A phenylalanine on a helix of the target, an mRNA interferase from Lachnospiraceae, sits at the center of this binding site, with a lysine one turn away. The binder is an antibody Fv, and both of its chains, VH and VL, reach that ring. Every structure and every effect on binding described here is a computed prediction, not a measurement.

Target sequence: MLVVQRGDIYLADLGEGVGSEQRGERPVLIVQNNKGNIFSPTVTVLPITTKIHKSEGMPTHVIIDDLKVLTEKSAIMAEQITTIDKTKLIRKLGILDKQFMSKVVNPKLLIQLGFYVEDKKEWRKHY

Starting design: VH: QVQLVQSGAEVKKPGASVKVSCKASGYTFTSHYIHWVRQAPGQGLEWMGYIDPSSGGTKYAQNFQDRVTMTRDTSISTAYMELSRLRSDDTAVYYCARVGNEQTYSGGLVYWGQGTTVTVSS VL: DIVMSQSPSSLSASVGDRVTITCKSSQSLADPLDGESFLAWYQQKPGKSPKLLIYWGSKRESGVPDRFSGSGSGTDFTLTISSLQPEDFATYYCQQVYNAFTFGQGTKLEIK

The two are predicted to dock like this:
């Protein structure tokens, strides 16, 4: 019995999109709080893409590599945040660990939503 | 105001089926699950399952998995619970219920139907 | 499904008493994100539908008097009535809302 949880990666059917919206069957990351995940017929998700060349310079993308749940290096796109019906979730692919969610994904969500995010030292690494 | 109004009392024989209705009003019917809970005379509350009215998807308690069917008709904002192969120990009051607080999810069942008494006797 | 065990099965108390009812779950009900408990408490009077008292382990539902409070975490939970009133004669149920939403068996509170 799988309970949808924040941090889960699911294969989902996003259907036909409009304009720049993500579409089709693709992995999504569940970012909804777990109270909503228990009680709501909908979930809030971030689409995942293998088109990582578009992620260069994108402050709202999270690159995932060596993740056992996906077969290719991919990007989580916080700017593509959307709400879908739970019936669009096809199957669970895996789960991201809590530390990755809190330290990597959450700051990108906050940036997308217009919140100030304190600059971490890795932003100041050479480069 | 959120209201859940259930169908009337039923008397059934063992082996029959019963279908209880729950008509919702005062909110968007497809926005929340409808839960079903029963209570045998002098006994505790027993969660039976829920239905997602938007999709028709269900989750059933393990003890009811093979005998319960939950459905809905969105055109009349009504959920249904059908229990088959009735036994005398299925005699109970059957409730439909919904969680409260649409903005924050209260985490509990706030709105309850009036209950439907189902009596199973030979 | 998660098993919920309440104790005691019944108790008698006088108006003004402090009453505690406990509930134990067969597994942790903690939200891994924030530690809040997926647990609710209900009051039910004879012939009536249940009334939600406490949700998320400790939050009081609107209209519920302050004398009702919930506490505990993980697998062990307590409902406390700080000063029992005559209208508090009822049966009390816990419910886990983590998965498959099972109820405890109930605690009947009788006023002496």
């Amino acid at each position: 019995m799988l309970v949808v949880q924040r941090g889960d990666i699911y294969l989902a059917d996003l259907g036909e999109g409009v304009g720049s919206e993500q579409r089709g069957e693709r992995p999504v990351l569940i970012v909804q709080n777990n109270k909503g995940n228990i009680f709501s017929p909908t979930v809030t998700v971030l689409p995942i893409t293998t088109k990582i060349h578009k992620s260069e310079g994108m402050p709202t993308h999270v690159i995932i590599d060596d993740l056992k749940v996906l077969t290719e290096k991919s990007a989580i796109m916080a700017e593509q945040i959307t709400t879908i019906d739970k019936t669009k979730l096809i199957r669970k692919l895996g789960i991201l660990d809590k530390q990755f969610m809190s330290k990597v994904v959450n700051p990108k969500l906050l940036i997308q939503l217009g919140f100030y995010v304190e600059d971490k030292k890795e932003w100041r690494k050479h480069y | 105001q959120v209201q859940l109004v259930q169908s009337g009392a039923e008397v059934k024989k063992p082996g029959a089926s019963v279908k209880v209705s729950c008509k919702a009003s005062g909110y968007t019917f497809t926005s929340h699950y409808i839960h079903w809970v029963r209570q045998a005379p002098g006994q505790g509350l027993e969660w039976m399952g829920y239905i997602d009215p938007s999709s028709g998807g269900t989750k059933y308690a393990q003890n009811f998995q093979d005998r319960v069917t939950m459905t809905r008709d969105t055109s009349i904002s009504t959920a249904y619970m059908e229990l088959s192969r009735l036994r005398s120990d299925d005699t109970a009051v059957y409730y439909c219920a919904r969680v409260g607080n649409e903005q924050t999810y209260s985490g509990g069942l706030v709105y309850w139907g009036q209950g439907t008494t189902v009596t199973v006797s030979s | 499904d998660i098993v919920m065990s309440q104790s005691p099965s019944s108790l008698s108390a006088s108006v003004g008493d402090r009453v505690t009812i406990t509930c134990k779950s067969s597994q942790s009900l903690a939200d891994p994100l924030d530690g809040e408990s997926f647990l609710a408490w209900y009051q039910q009077k004879p012939g009536k539908s249940p009334k939600l008292l406490i949700y998320w382990g400790s939050k009081r539902e609107s209209g519920v008097p302050d004398r009702f409070s919930g506490s505990g975490s993980g697998t062990d939970f307590t409902l406390t009535i700080s000063s029992l009133q005559p209208e508090d004669f009822a049966t009390y149920y816990c419910q886990q809302v983590y998965n498959a939403f099972t109820f405890g068996q109930g605690t009947k509170l009788e006023i002496k």

Numbering runs sequentially along each chain, not by an antibody scheme. Binder residues carry VH or VL, and residues without a prefix are the target's.

At the start, the central F39 is surrounded by VH Y33, VH V99, VL W56, VL V97 and VL F101. The nearby lysine, K35, forms salt bridges with VL D31, VL D34 and VL E36 in CDR-L1. Each mutant is made from, and compared with, the best design so far, called the baseline.

The first mutant combines VH D52W in CDR-H2 with VL V97M, VL N99I and VL F101W in CDR-L3. VH D52 lies against P41, near the like charge of D85. VL V97 touches F39, VL N99 grazes M1 and V3, and VL F101 covers I38 and F39. Predicted binding is reduced. No reliable pose emerges, so crowding around F39 by the larger side chains is only a possible explanation.

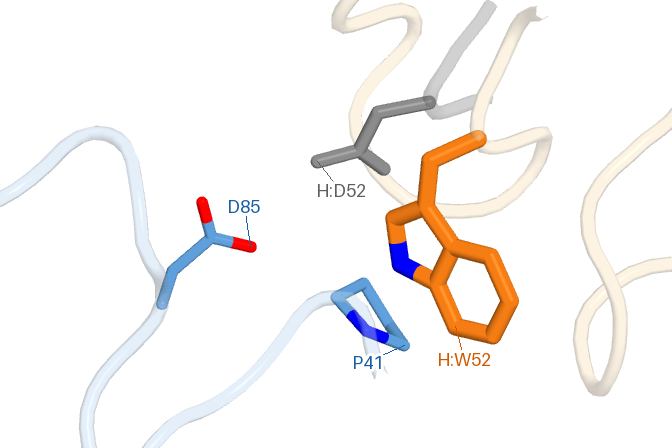
VH D52W beside P41 and D85, with the old side chain gray, the new one orange and target residues blue. Here and below, any dashes link polar atoms that lie close in one sampled model; the description keeps to bonds found in a majority of the models.

Next come VH Y33L and VL D31T. The tyrosine, in CDR-H1, rests on F39, S40 and P41 and hydrogen-bonds to K86 and the S40 backbone, while the aspartate bonds to N34 and pairs with K35. The calculation disfavors this mutant and cannot place it with confidence. Leucine has no hydroxyl and threonine no charge, so lost polar contacts are a plausible cause.

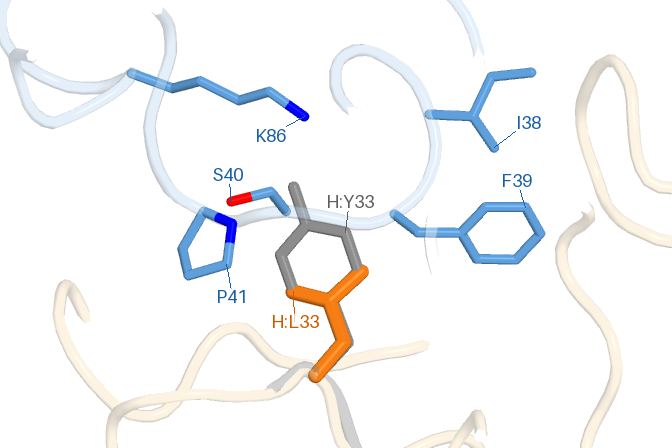
VH Y33L, laid onto the baseline pose, with I38, F39, S40, P41 and K86.

Consider VH S31P, VH G107I, VL Y98S and VL F101W. The first three original residues only brush P41, F39 and I38, respectively, whereas VL F101 sits against I38 and F39. The set is predicted to weaken binding, and its pose is uncertain. It shares VL F101W with the first mutant, which suggests limited room there without proving it.

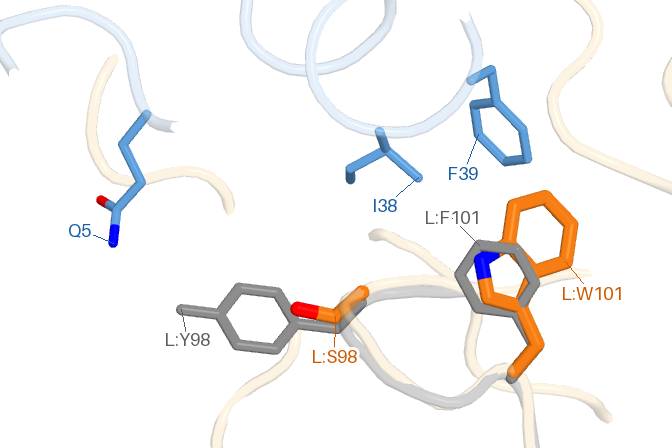
VL F101W and VL Y98S, laid onto the baseline pose, with Q5, I38 and F39.

Another mutant pairs VH Y105F in CDR-H3 with VL L33D in CDR-L1. The tyrosine touches G36 and S40, and the leucine touches R6 and N34. Predicted binding is improved, and both mutations enter the baseline. VH F105 lies along N33, K35 and G36, while VL D33 hydrogen-bonds to N34 and makes a backbone hydrogen bond with K98. Elsewhere, VL D31 settles against N34 and VL F38 against L2, while VH S55 leaves T87. Aspartate probably suits this polar, basic patch better than leucine, though either mutation could supply the gain.

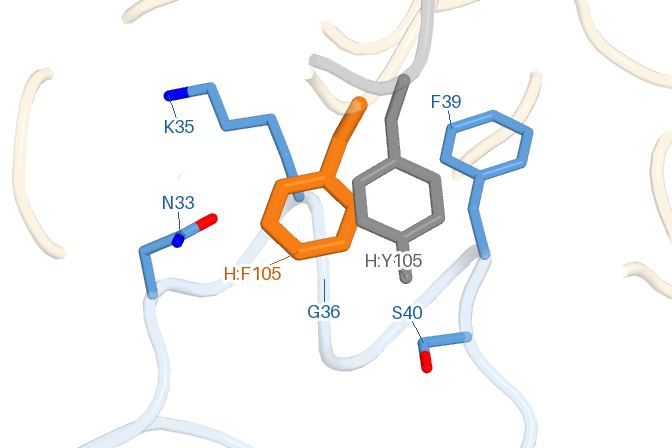
VH Y105F with N33, K35, G36, F39 and S40.

Now take VH D52Y, replacing the aspartate beside P41 and D85, with VL E36Q, replacing a glutamate that leans on K35 and forms a salt bridge with it. Predicted binding is essentially unchanged, so the baseline stays. The tyrosine touches P41, and the glutamine keeps contact with K35, now through a hydrogen bond. Relief of repulsion near D85 may offset the lost salt bridge, or both effects may be small.

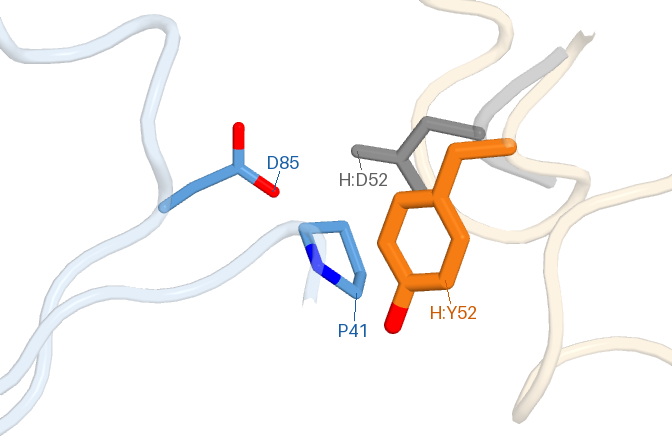
VH D52Y with P41 and D85.

VH Y33S and VL W56P replace two aromatic residues. The first spans F39 to P41 and bonds to K86, and the second, in CDR-L2, covers K35 and F39. This mutant is far inferior by the score and has no dependable pose. Removing two rings at once probably leaves F39 poorly enclosed, and proline may also distort its loop.

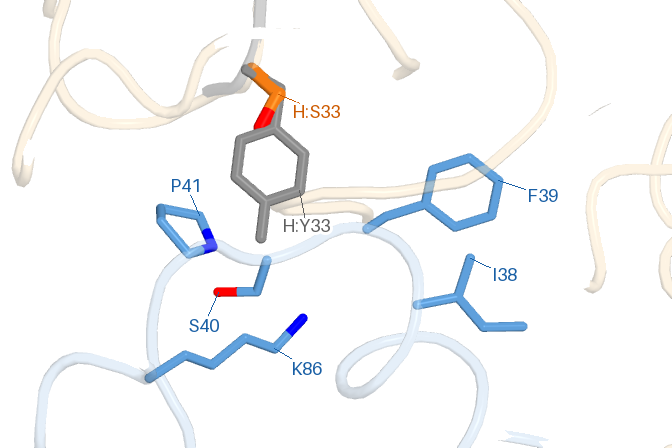
VH Y33S, laid onto the baseline pose, with I38, F39, S40, P41 and K86.

The next pair is VH G107I and VL D33Y. The glycine, in CDR-H3, scarcely reaches F39, and the aspartate bonds to N34 and K98. Predicted binding is greatly reduced. With no trustworthy structure, we can only infer that added bulk fits poorly at one or both sites, or that the aspartate's bond to N34 is missed.

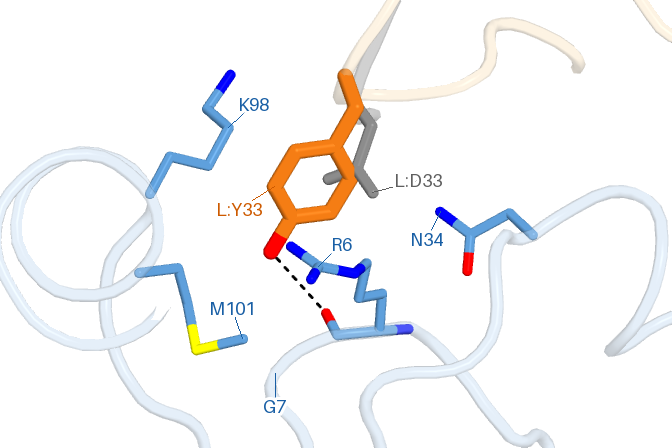
VL D33Y with R6, G7, N34, K98 and M101.

VH F105S, VL A30V, VL P32Q and VL Y98L arrive together. In this baseline VH F105 contacts N33, K35 and G36, VL A30 has no steady partner, and VL P32 touches L2. VL Y98 lies on M1 and L2 and bonds to the L2 backbone. The calculation strongly disfavors the combination and leaves its placement unresolved. Serine gives up a broad nonpolar surface, and losing proline may loosen CDR-L1.

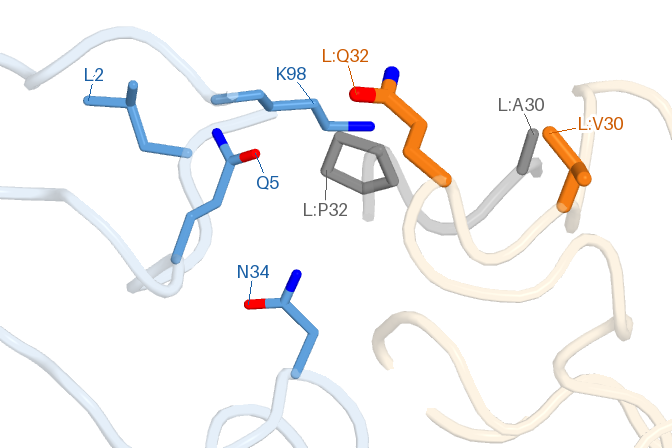
VL P32Q and VL A30V with L2, Q5, N34 and K98.

VH D52Y returns, this time with VL W56Y. The aspartate still sits by P41 and D85, and the tryptophan by K35 and F39. The pair is predicted to strengthen binding and becomes part of the baseline. VH Y52 rests against both P41 and D85, and VL Y56 keeps the tryptophan's partners. Exchanging charge repulsion for packing is a reasonable explanation, but VH D52Y gives no net gain alongside VL E36Q, so the smaller VL ring may matter too.

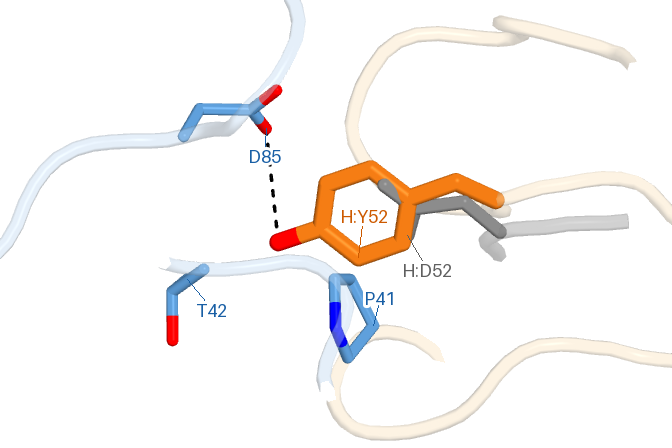
VH D52Y with P41, T42 and D85.

Three reversions, VH F105Y, VL D33L and VL Y56W, are now combined with VL Y98L. VH F105 here contacts K35, G36, F39 and S40, and VL D33 bonds to N34. VL Y56 covers K35 and F39, and VL Y98 holds M1 and L2. Predicted binding falls sharply, and no clear pose is found. Undoing mutations from both earlier gains is the likely cost.

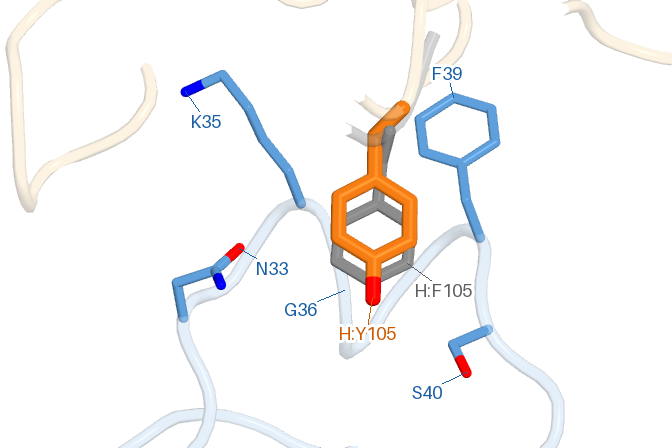
VH F105Y with N33, K35, G36, F39 and S40.

VL D34W and VL E36Q each replace a salt-bridge partner of K35. This mutant is predicted to weaken binding greatly. Its contacts cannot be assigned, but only one of the lysine's three acidic partners remains, and tryptophan may be too large for the loop. Since VL E36Q is tolerated in an earlier mutant, suspicion falls on VL D34W or the combined loss of charge.

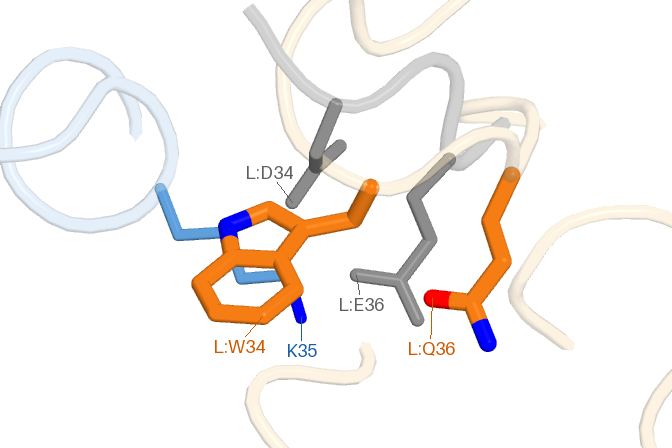
VL E36Q and VL D34W with K35.

Turn to VH F105I with VL Y98L. The phenylalanine spans K35, G36, F39 and S40, and the tyrosine engages M1 and L2. Predicted binding is about the same, and neither mutation is kept. Isoleucine touches K35 and F39, leucine retains M1 and L2 without the hydrogen bond, and VL Q27 gains a bond to the M1 backbone. Aliphatic side chains apparently preserve enough packing at both positions.

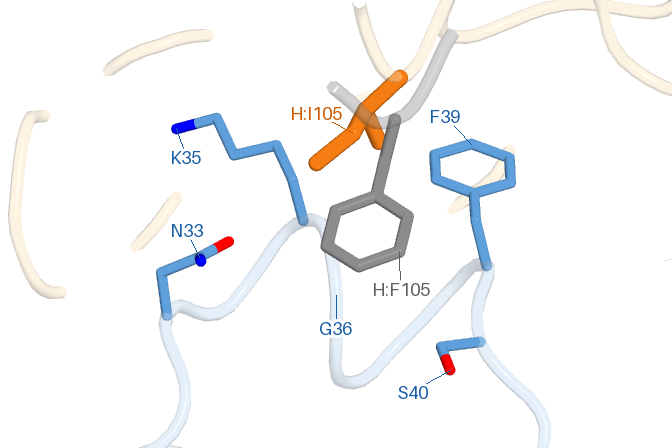
VH F105I with N33, K35, G36, F39 and S40.

The following mutant carries VH Y33A, VL Q27E, VL E36Q and VL Y98L. VH Y33 contacts F39, S40 and P41 and bonds to K86. VL Q27, in CDR-L1, only skims M1, VL E36 pairs with K35, and VL Y98 lies on M1 and L2. The mutant is superior by the score, and all four mutations join the baseline.

VH A33 makes no steady contact, but VH Y52 now touches S40 and hydrogen-bonds to K86 and the I38 backbone. VL E27 bonds to the M1 backbone, VL Q36 bonds to K35, and VL L98 stays on M1 and L2. VH Y52 seems to inherit the role of the removed VH tyrosine, an option missing when VH Y33L and VH Y33S are tried alongside VH D52. Still, no single mutation can claim the gain.

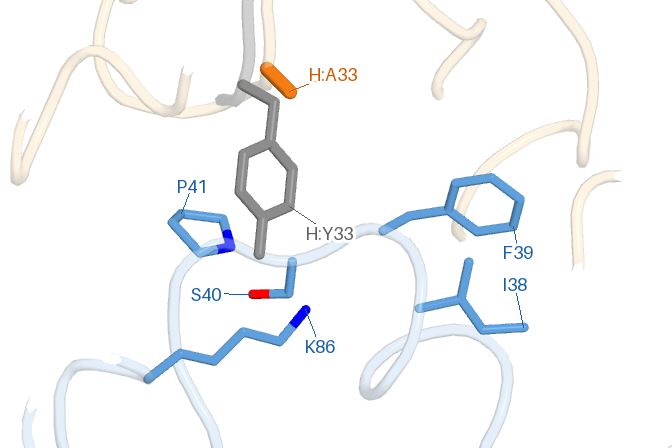
VH Y33A with I38, F39, S40, P41 and K86.

Now consider VH F105Y, VL Y56W, VL V97I and VL L98Y. VH F105 touches G36, F39 and S40, VL Y56 touches K35 and F39, VL V97 meets F39, and VL L98 meets M1 and L2. The calculation strongly disfavors this mutant and offers no reliable pose. Three of the mutations enlarge side chains next to F39, so overpacking is a plausible cause.

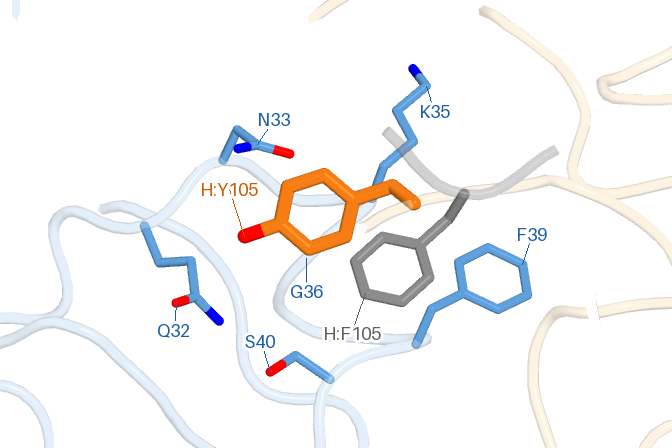
VH F105Y with Q32, N33, K35, G36, F39 and S40.

The best design overall therefore carries VH Y33A, VH D52Y and VH Y105F, together with VL Q27E, VL L33D, VL E36Q, VL W56Y and VL Y98L. Its predicted binding is far better than that of the starting design, and its interface is modelled with confidence.

Final design: VH: QVQLVQSGAEVKKPGASVKVSCKASGYTFTSHAIHWVRQAPGQGLEWMGYIYPSSGGTKYAQNFQDRVTMTRDTSISTAYMELSRLRSDDTAVYYCARVGNEQTFSGGLVYWGQGTTVTVSS VL: DIVMSQSPSSLSASVGDRVTITCKSSESLADPDDGQSFLAWYQQKPGKSPKLLIYYGSKRESGVPDRFSGSGSGTDFTLTISSLQPEDFATYYCQQVLNAFTFGQGTKLEIK

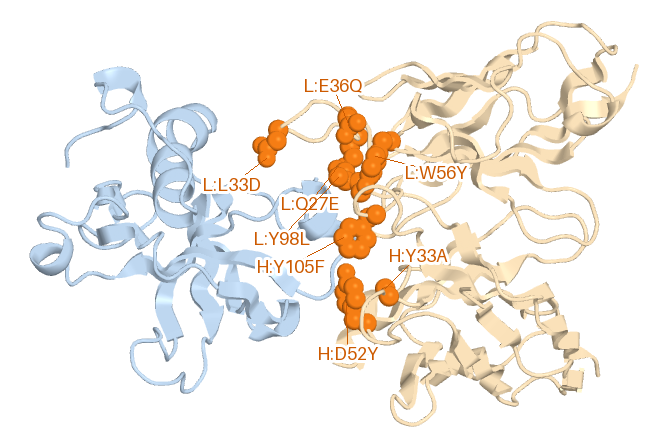
The final complex, with the target pale blue, the binder pale orange and side chains that differ from the start as orange spheres.

Against this target, the predictions favor a snug nonpolar enclosure for F39, built from VH V99, VH F105, VL Y56, VL V97 and VL F101, with VL F38 helping to cover I38. Isoleucine also appears acceptable at VH 105. Around N34 and K35 they favor a polar, acidic CDR-L1, with aspartates at VL 31, VL 33 and VL 34 and glutamate or glutamine at VL 36. At the edges, they favor tyrosine at VH 52 reaching P41 and K86 beside a small VH A33, while VL E27, VL P32 and VL L98 hold the target's N-terminus.

The calculation disfavors combinations that enlarge the side chains around F39, strip away its aromatic cover, or take two acids from K35 at once. It also disfavors those that remove VH Y33 without a tyrosine at VH 52. Because every mutant changes several residues, these preferences are best read as applying to combinations.